Engineer: The target is a bacterial CULT domain-containing protein: MGGREASATRPAPRSARRAPPGGRESGGPQAGPGPGAARLAAEEPWIRCRACGAGVARGADRIAVGGRHRHRFANPYGIVFEIGCFAAADGCLAVGRPTEEFTWFSGHAWQVGVCAACRTHLGWRFASAAGGCFFGLILERLVEPPAA

The starting design is a 64-residue minibinder: NQDVWDEMLRLVRKNRKEVIALLREYGIEIKDNDDPDRLVRWAFQLMAGSREIRERVKRALGIQ

In silico complex, binder last:
Amino acid sequence: MGGREASATRPAPRSARRAPPGGRESGGPQAGPGPGAARLAAEEPWIRCRACGAGVARGADRIAVGGRHRHRFANPYGIVFEIGCFAAADGCLAVGRPTEEFTWFSGHAWQVGVCAACRTHLGWRFASAAGGCFFGLILERLVEPPAA
Amino acid sequence: NQDVWDEMLRLVRKNRKEVIALLREYGIEIKDNDDPDRLVRWAFQLMAGSREIRERVKRALGIQ
Repeated sequence: MGGREASATRPAPRSARRAPPGGRESGGPQAGPGPGAARLAAEEPWIRCRACGAGVARGADRIAVGGRHRHRFANPYGIVFEIGCFAAADGCLAVGRPTEEFTWFSGHAWQVGVCAACRTHLGWRFASAAGGCFFGLILERLVEPPAA
Repeated sequence: NQDVWDEMLRLVRKNRKEVIALLREYGIEIKDNDDPDRLVRWAFQLMAGSREIRERVKRALGIQ
């Protein structure tokens, strides 16, 4: 009971995990002002949909929920998933009405999450009444960039 | 983003009997008069399974 309850997603630390705020990029897209542009989103590789290659999330969006980034859960059909938790997933669309039915994260309602480009089922968006939300993405349906 | 859900609702309504039978085969308690929204939700959850299971769900929905 108590140990399985997921904590609300805390805001990600903003410092080195994210590219600098994108909306202030001053120069041209690829050749922005000096070294700052080289550190922006162009350097942060996408984690992509395995089915179509579209960008889904970024490494900087990874978070821990309940002390872990990766979780193994079974749905009521007995299908086991290994999911990774992400604070944001710009390439994943949450669809349908939220429900708490059989939720893996206590206090969070879930919606199905699909690839914005090809509509492949990629996971779920979890949202709590307290306002926190995150995505649980099925890791085998993603392509992660090579490790450095 | 509601377009995907609305299309699934349409397919579930059109193929309701087949969808209910498939969901029951996989062990979800489904009533004959369950809300189509609930049928869509659990069809998606079943489609999250293996490729074989996804193809069965697509056939029940008339997708090919």

Where do they meet?

Analyst: The binder's second helix lies across the target's strands, near Trp110, Val112 and Trp124, and reaches loops bearing Tyr77, Arg97 and Glu101. Its first helix meets the target's Val95 and Arg119. All structures and binding effects here are computed, not measured. Each design is compared with the parent, the best design so far.

Engineer: What happens with tyrosine in place of the binder's Trp5 and glutamine in place of Gly49?

Analyst: The pair is predicted to destabilize the complex greatly. Trp5 rests against the target's Val95, Gly96 and Val112, while Gly49 only grazes the surface. The variant has no reliable pose, and either replacement could be responsible.

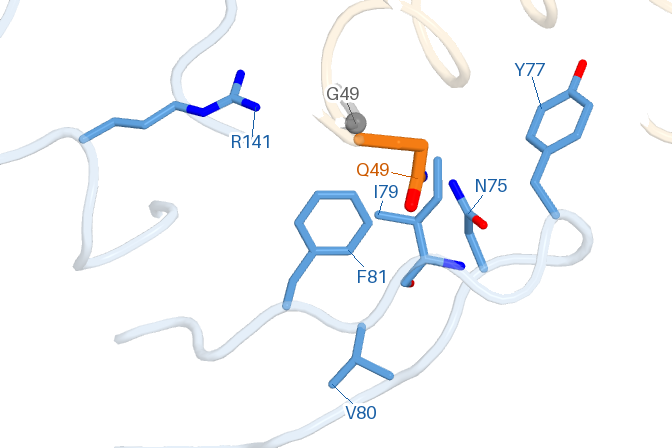
Glutamine in place of Gly49, overlaid on the parent's pose near the target's Ile79 and Arg141, with old side chains gray, new ones orange and target residues blue. The close-ups each come from a single predicted structure, whose polar contacts are dashed; a bond that most other predictions lack is treated as absent in the text.

Engineer: And glutamine in place of Arg38?

Analyst: That is predicted to be harmful. Arg38 forms a salt bridge with the target's Glu101, which neutral glutamine cannot do. Losing it may explain why the binding position becomes uncertain.

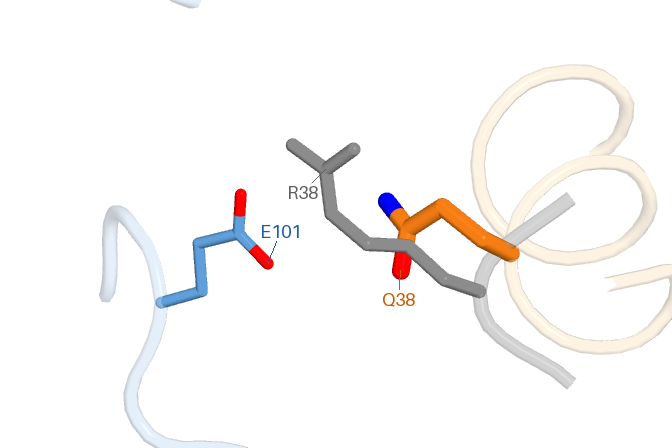
Glutamine in place of Arg38, with the target's Glu101.

Engineer: What about tyrosine in place of Phe44?

Analyst: It is predicted to stabilize the complex, so this design becomes the parent. The ring stays against the target's Val112 and now reaches His121 too. The added hydroxyl probably suits that more polar neighbor.

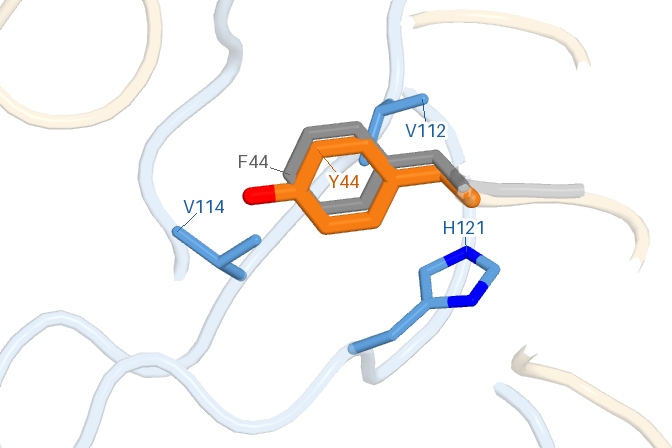
Tyrosine in place of Phe44, with the target's Val112, Val114 and His121.

Engineer: Suppose we put alanine in place of Asp37 and lysine in place of Arg38?

Analyst: Together they are predicted to be very harmful. In the parent, Asp37 pairs with the target's Arg97, and Arg38 with its Glu101. Alanine removes a charge and lysine shortens the reach of another, so both pairings may suffer, though no dependable pose shows this.

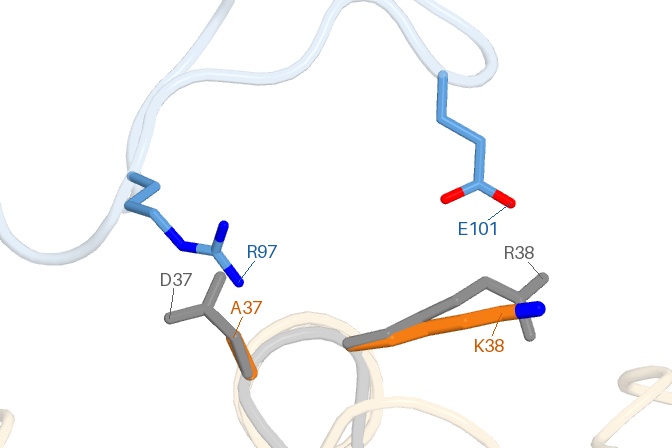
Alanine and lysine in place of Asp37 and Arg38, overlaid on the parent's pose by the target's Arg97 and Glu101.

Engineer: Valine in place of Asp35, with phenylalanine in place of Tyr44?

Analyst: This design is predicted to destabilize the complex severely, leaving its arrangement unclear. Valine cannot keep Asp35's salt bridge to the target's Arg97, and phenylalanine undoes the earlier gain. Both plausibly contribute.

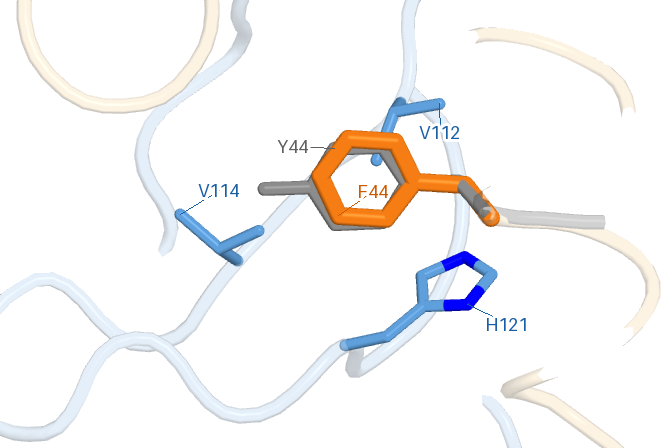
Phenylalanine in place of Tyr44, with the target's Val112, Val114 and His121.

Engineer: How does phenylalanine in place of Trp5 fare alongside valine in place of Leu23?

Analyst: The combination is predicted to be harmful. The smaller ring keeps the target's Val95 and Gly96 but misses Val112, and the binder's Gln45 loses a backbone hydrogen bond with the target's Asn75. Either residue at 23 only brushes the target's Tyr77.

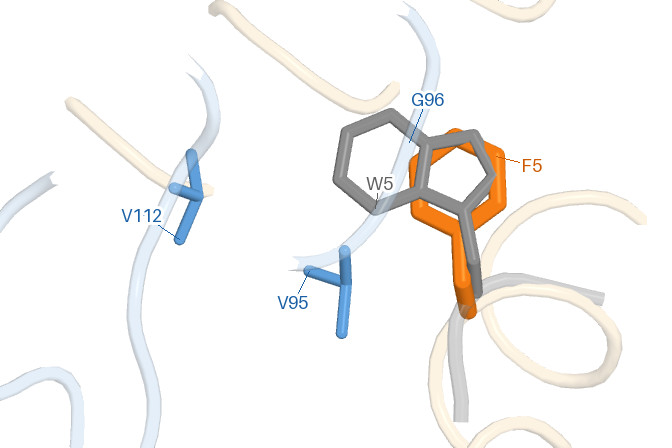
Phenylalanine in place of Trp5, with the target's Val95, Gly96 and Val112.

Engineer: What about methionine in place of Ile28 and asparagine in place of Ala48?

Analyst: They are predicted to stabilize the complex greatly, and both carry forward. Like isoleucine, Met28 lies against the target's Pro76 and Tyr77. Asn48 keeps alanine's contact with the target's Phe81, adds Ile79, and hydrogen-bonds to His121 and Arg141. The binder's Arg41 also gains a salt bridge to the target's Glu101. The amide's contacts suggest an explanation, but neither replacement appears alone.

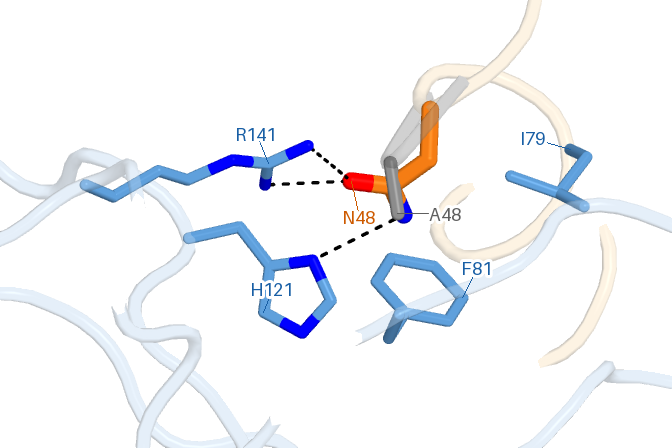
Asparagine in place of Ala48, with the target's Ile79, Phe81, His121 and Arg141.

Engineer: And phenylalanine in place of Trp42, with alanine in place of Asn48?

Analyst: That is predicted to be very harmful. Trp42 nestles among the target's Pro76, Tyr77, Glu101, Phe102 and Trp110, and hydrogen-bonds to Glu101. Phenylalanine, smaller and lacking a ring NH, retains only Phe102. Alanine gives up the amide's hydrogen bonds, and the whole binder shifts.

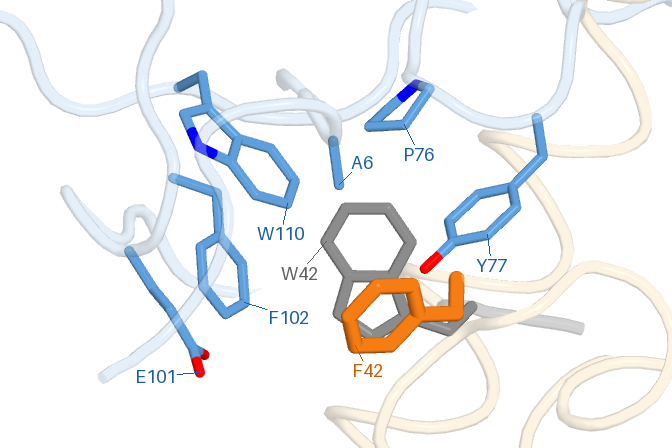
Phenylalanine in place of Trp42, with the target's Pro76, Tyr77, Glu101, Phe102 and Trp110.

Engineer: Glutamine in place of Met28 and asparagine in place of Gln45?

Analyst: These are predicted to destabilize the complex. Gln28 gains a hydrogen bond to the target's Tyr77 but leaves Pro76. The shorter Asn45 still hydrogen-bonds to the target's Trp124, yet no longer lies against that ring or Trp110. The lost packing seems to outweigh the new bond.

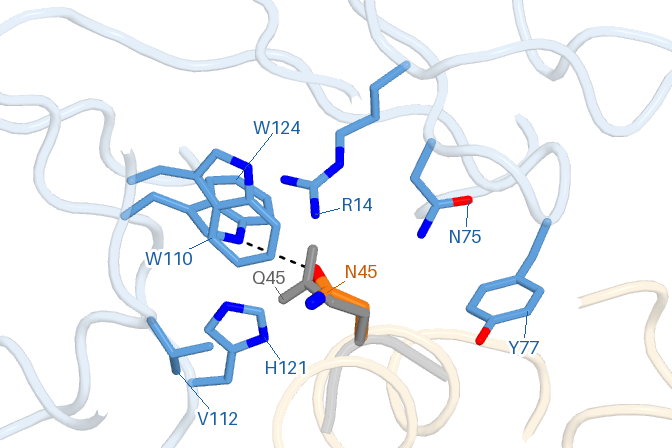
Asparagine in place of Gln45, with the parent overlaid on the new pose near the target's Trp110 and Trp124.

Engineer: What does phenylalanine in place of Trp5 do by itself?

Analyst: In this parent it is predicted to be very harmful. No trustworthy pose emerges, which suggests that covering the target's Val95, Gly96 and Val112 takes tryptophan's broad double ring.

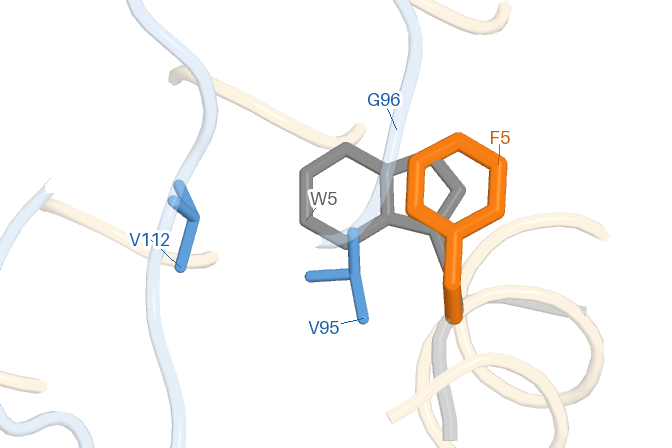
Phenylalanine in place of Trp5, overlaid on the parent's pose by the target's Val95, Gly96 and Val112.

Engineer: Aspartate in place of Asn1 and isoleucine in place of Val4?

Analyst: They are predicted to be harmless, but bring no gain, so the parent stays. Asn1 hardly meets the target, and aspartate makes no lasting contact. Isoleucine leans on the target's Arg119 just as valine does.

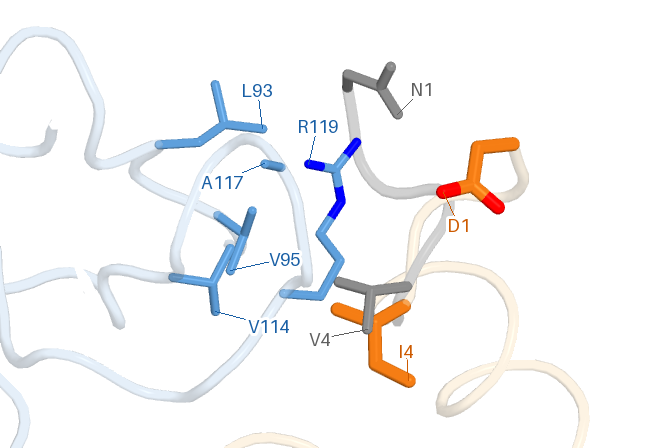
Aspartate and isoleucine in place of Asn1 and Val4, with the target's Leu93, Val95 and Arg119.

Engineer: How about glutamine in place of Asp3 and phenylalanine in place of Leu46?

Analyst: This pair is predicted to destabilize the complex sharply. Asp3 sits loosely by the target's Arg119, and Leu46 rests on its Tyr77. Lost charge attraction or crowding by the ring could be the cause, but the pose is too uncertain to tell.

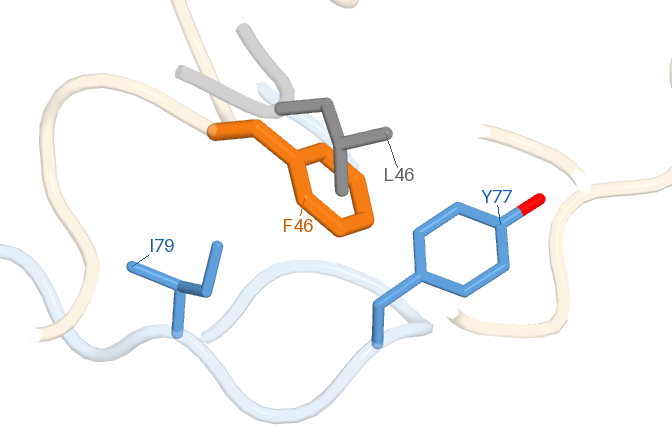
Phenylalanine in place of Leu46, with the target's Tyr77 and Ile79.

Engineer: And histidine in place of Arg38?

Analyst: It is predicted to be very harmful, with no convincing pose. Histidine is shorter and mostly uncharged, so, like glutamine, it probably cannot sustain the salt bridge to the target's Glu101.

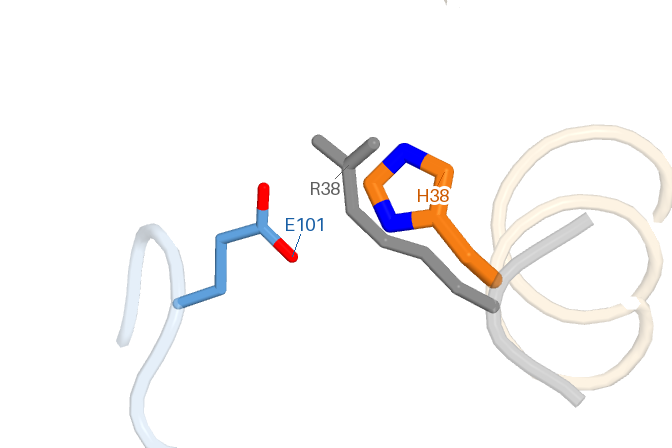
Histidine in place of Arg38, with the target's Glu101.

Engineer: Leucine in place of Ala43?

Analyst: That is predicted to be harmless, leaving binding about level, and is not kept. Both residues merely skim the target's Tyr77, so the extra bulk has little to touch. The binder's Gln45 gains contact with that ring, without evident benefit.

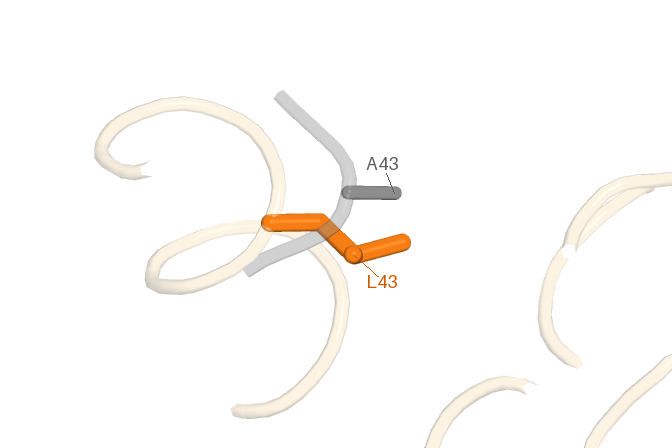
Leucine in place of Ala43, with no target residue close enough to draw.

Engineer: What about glutamine in place of Asn1 with methionine in place of Trp5?

Analyst: The design is predicted to destabilize the complex greatly, and its placement is unresolved. Asn1 is peripheral, so the likelier cause is that flexible methionine cannot match tryptophan's flat face over the target's Val95 and Gly96.

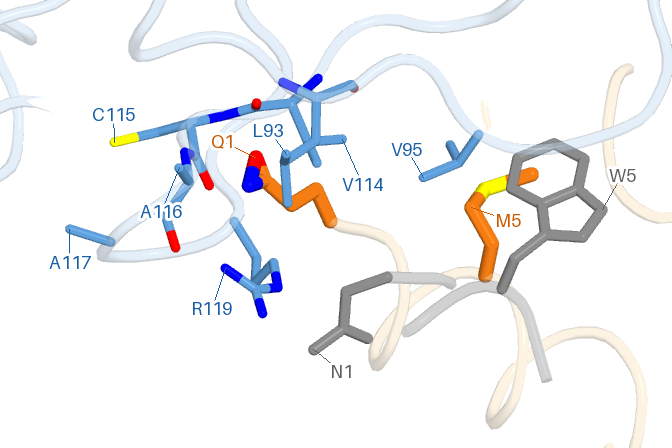
Glutamine and methionine in place of Asn1 and Trp5, overlaid on the parent's pose near the target's Leu93, Val95 and Arg119.

Engineer: Tyrosine in place of Trp5 and glutamate in place of Asp35?

Analyst: These are predicted to be very harmful, again without a credible pose. Glutamate retains the charge that pairs with the target's Arg97, though it is longer. The result fits a need for tryptophan without isolating it.

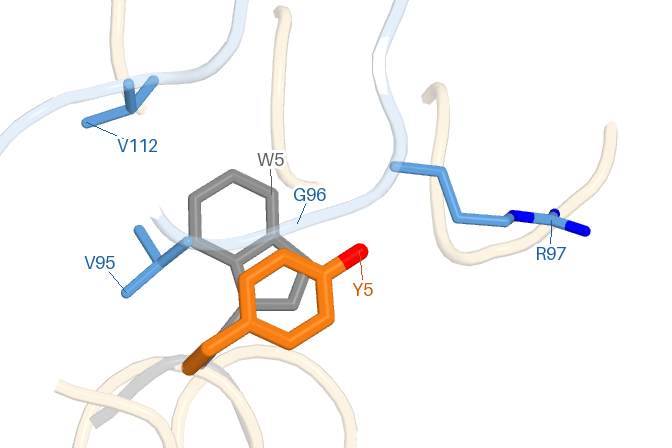
Tyrosine in place of Trp5, overlaid on the parent's pose by the target's Val95, Gly96 and Val112.

Engineer: And glutamate in place of Asp37, with tryptophan in place of Tyr44?

Analyst: They are predicted to destabilize the complex. Glu37 keeps aspartate's contacts with the target's Arg97 and adds a salt bridge. However, Tyr44 touches the target's Val112, Val114 and His121 and hydrogen-bonds to the Arg119 backbone, whereas tryptophan keeps only Val114. The bigger ring may fit poorly. The binder's Arg41 also loses its bridge to the target's Glu101.

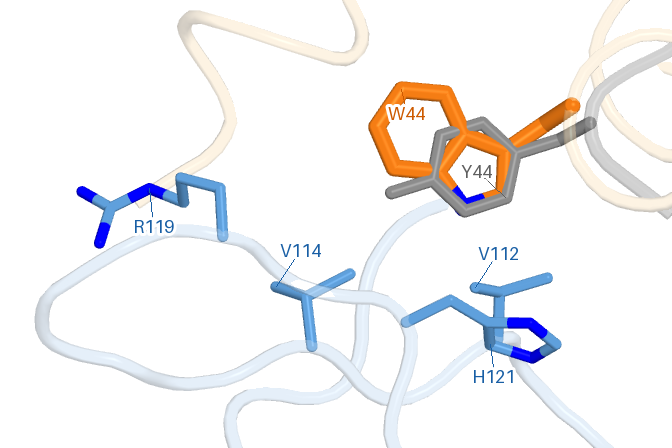
Tryptophan in place of Tyr44, with the target's Val112, Val114, Arg119 and His121.

Engineer: Methionine in place of Arg41?

Analyst: That is predicted to be very harmful. Methionine preserves the packing against the target's Thr99 and Trp110, but loses the hydrogen bond to the Arg97 backbone and the salt bridge to Glu101. Arginine's charged tip apparently matters greatly.

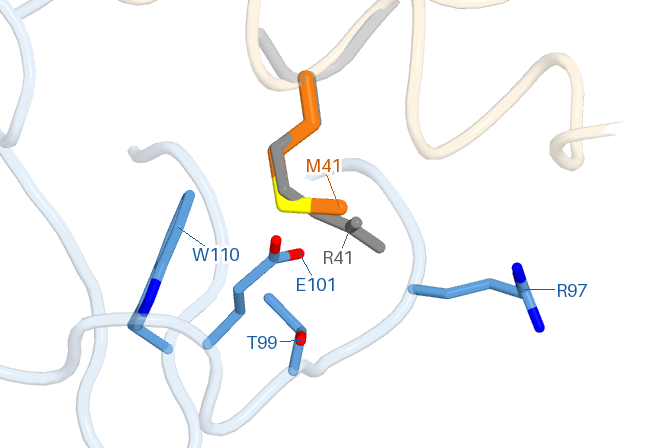
Methionine in place of Arg41, with the target's Arg97, Thr99, Glu101 and Trp110.

Engineer: What about arginine in place of Gln2 and methionine in place of Gln45?

Analyst: The pair is predicted to be helpful, and both are kept. Position 2 stays at the fringe of the target's Val95 and Gly96. Met45 gives up glutamine's hydrogen bond to the target's Trp124 and its contact with Trp110, but fits against Val112, His121 and Trp124. A nonpolar chain may suit that hollow better, though Arg2 could contribute.

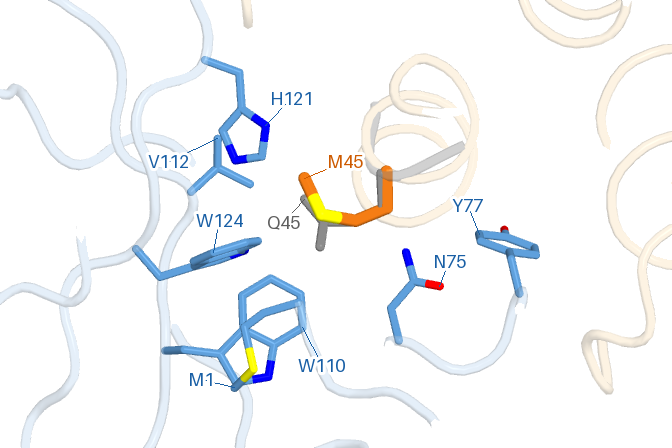
Methionine in place of Gln45, with the target's Trp110, Val112, His121 and Trp124.

Engineer: Which design comes out best overall?

Analyst: That one, carrying Arg2, Met28, Tyr44, Met45 and Asn48. It is predicted to bind far better than the start, with a confidently modelled interface: NRDVWDEMLRLVRKNRKEVIALLREYGMEIKDNDDPDRLVRWAYMLMNGSREIRERVKRALGIQ

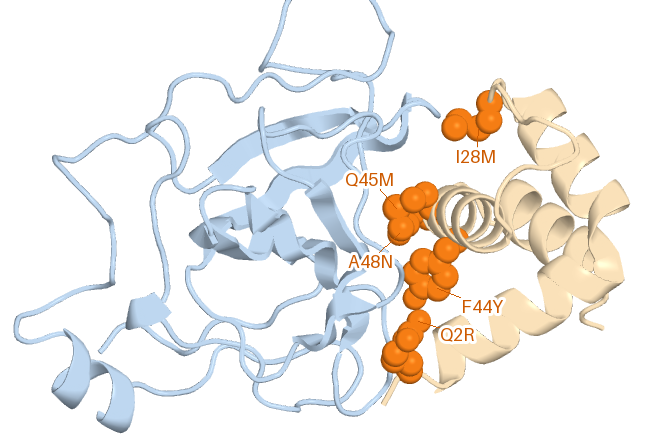
The whole final complex, with the target pale blue, the binder pale orange and side chains that differ from the start as orange spheres.

Engineer: So what does this target want from a binder?

Analyst: The predictions favor tryptophan at binder position 5, over the target's Val95, Gly96 and Val112, and at 42, among its Pro76, Tyr77, Phe102 and Trp110. They favor tyrosine at 44, beside the target's His121, and arginines at 38 and 41, near its Glu101 and Arg97 backbone.

On evidence from paired replacements, they also favor acidic residues at 35 and 37 facing the target's Arg97, nonpolar chains at 28 and 46 against its Tyr77, methionine at 45 by its Trp124, and asparagine at 48 bonding to its His121 and Arg141.

Binder positions 1, 4 and 43 tolerate the modest changes in the harmless designs. The predictions argue against shrinking either tryptophan, removing the charge at 38 or 41, or assuming that a larger ring or an extra hydrogen bond must help.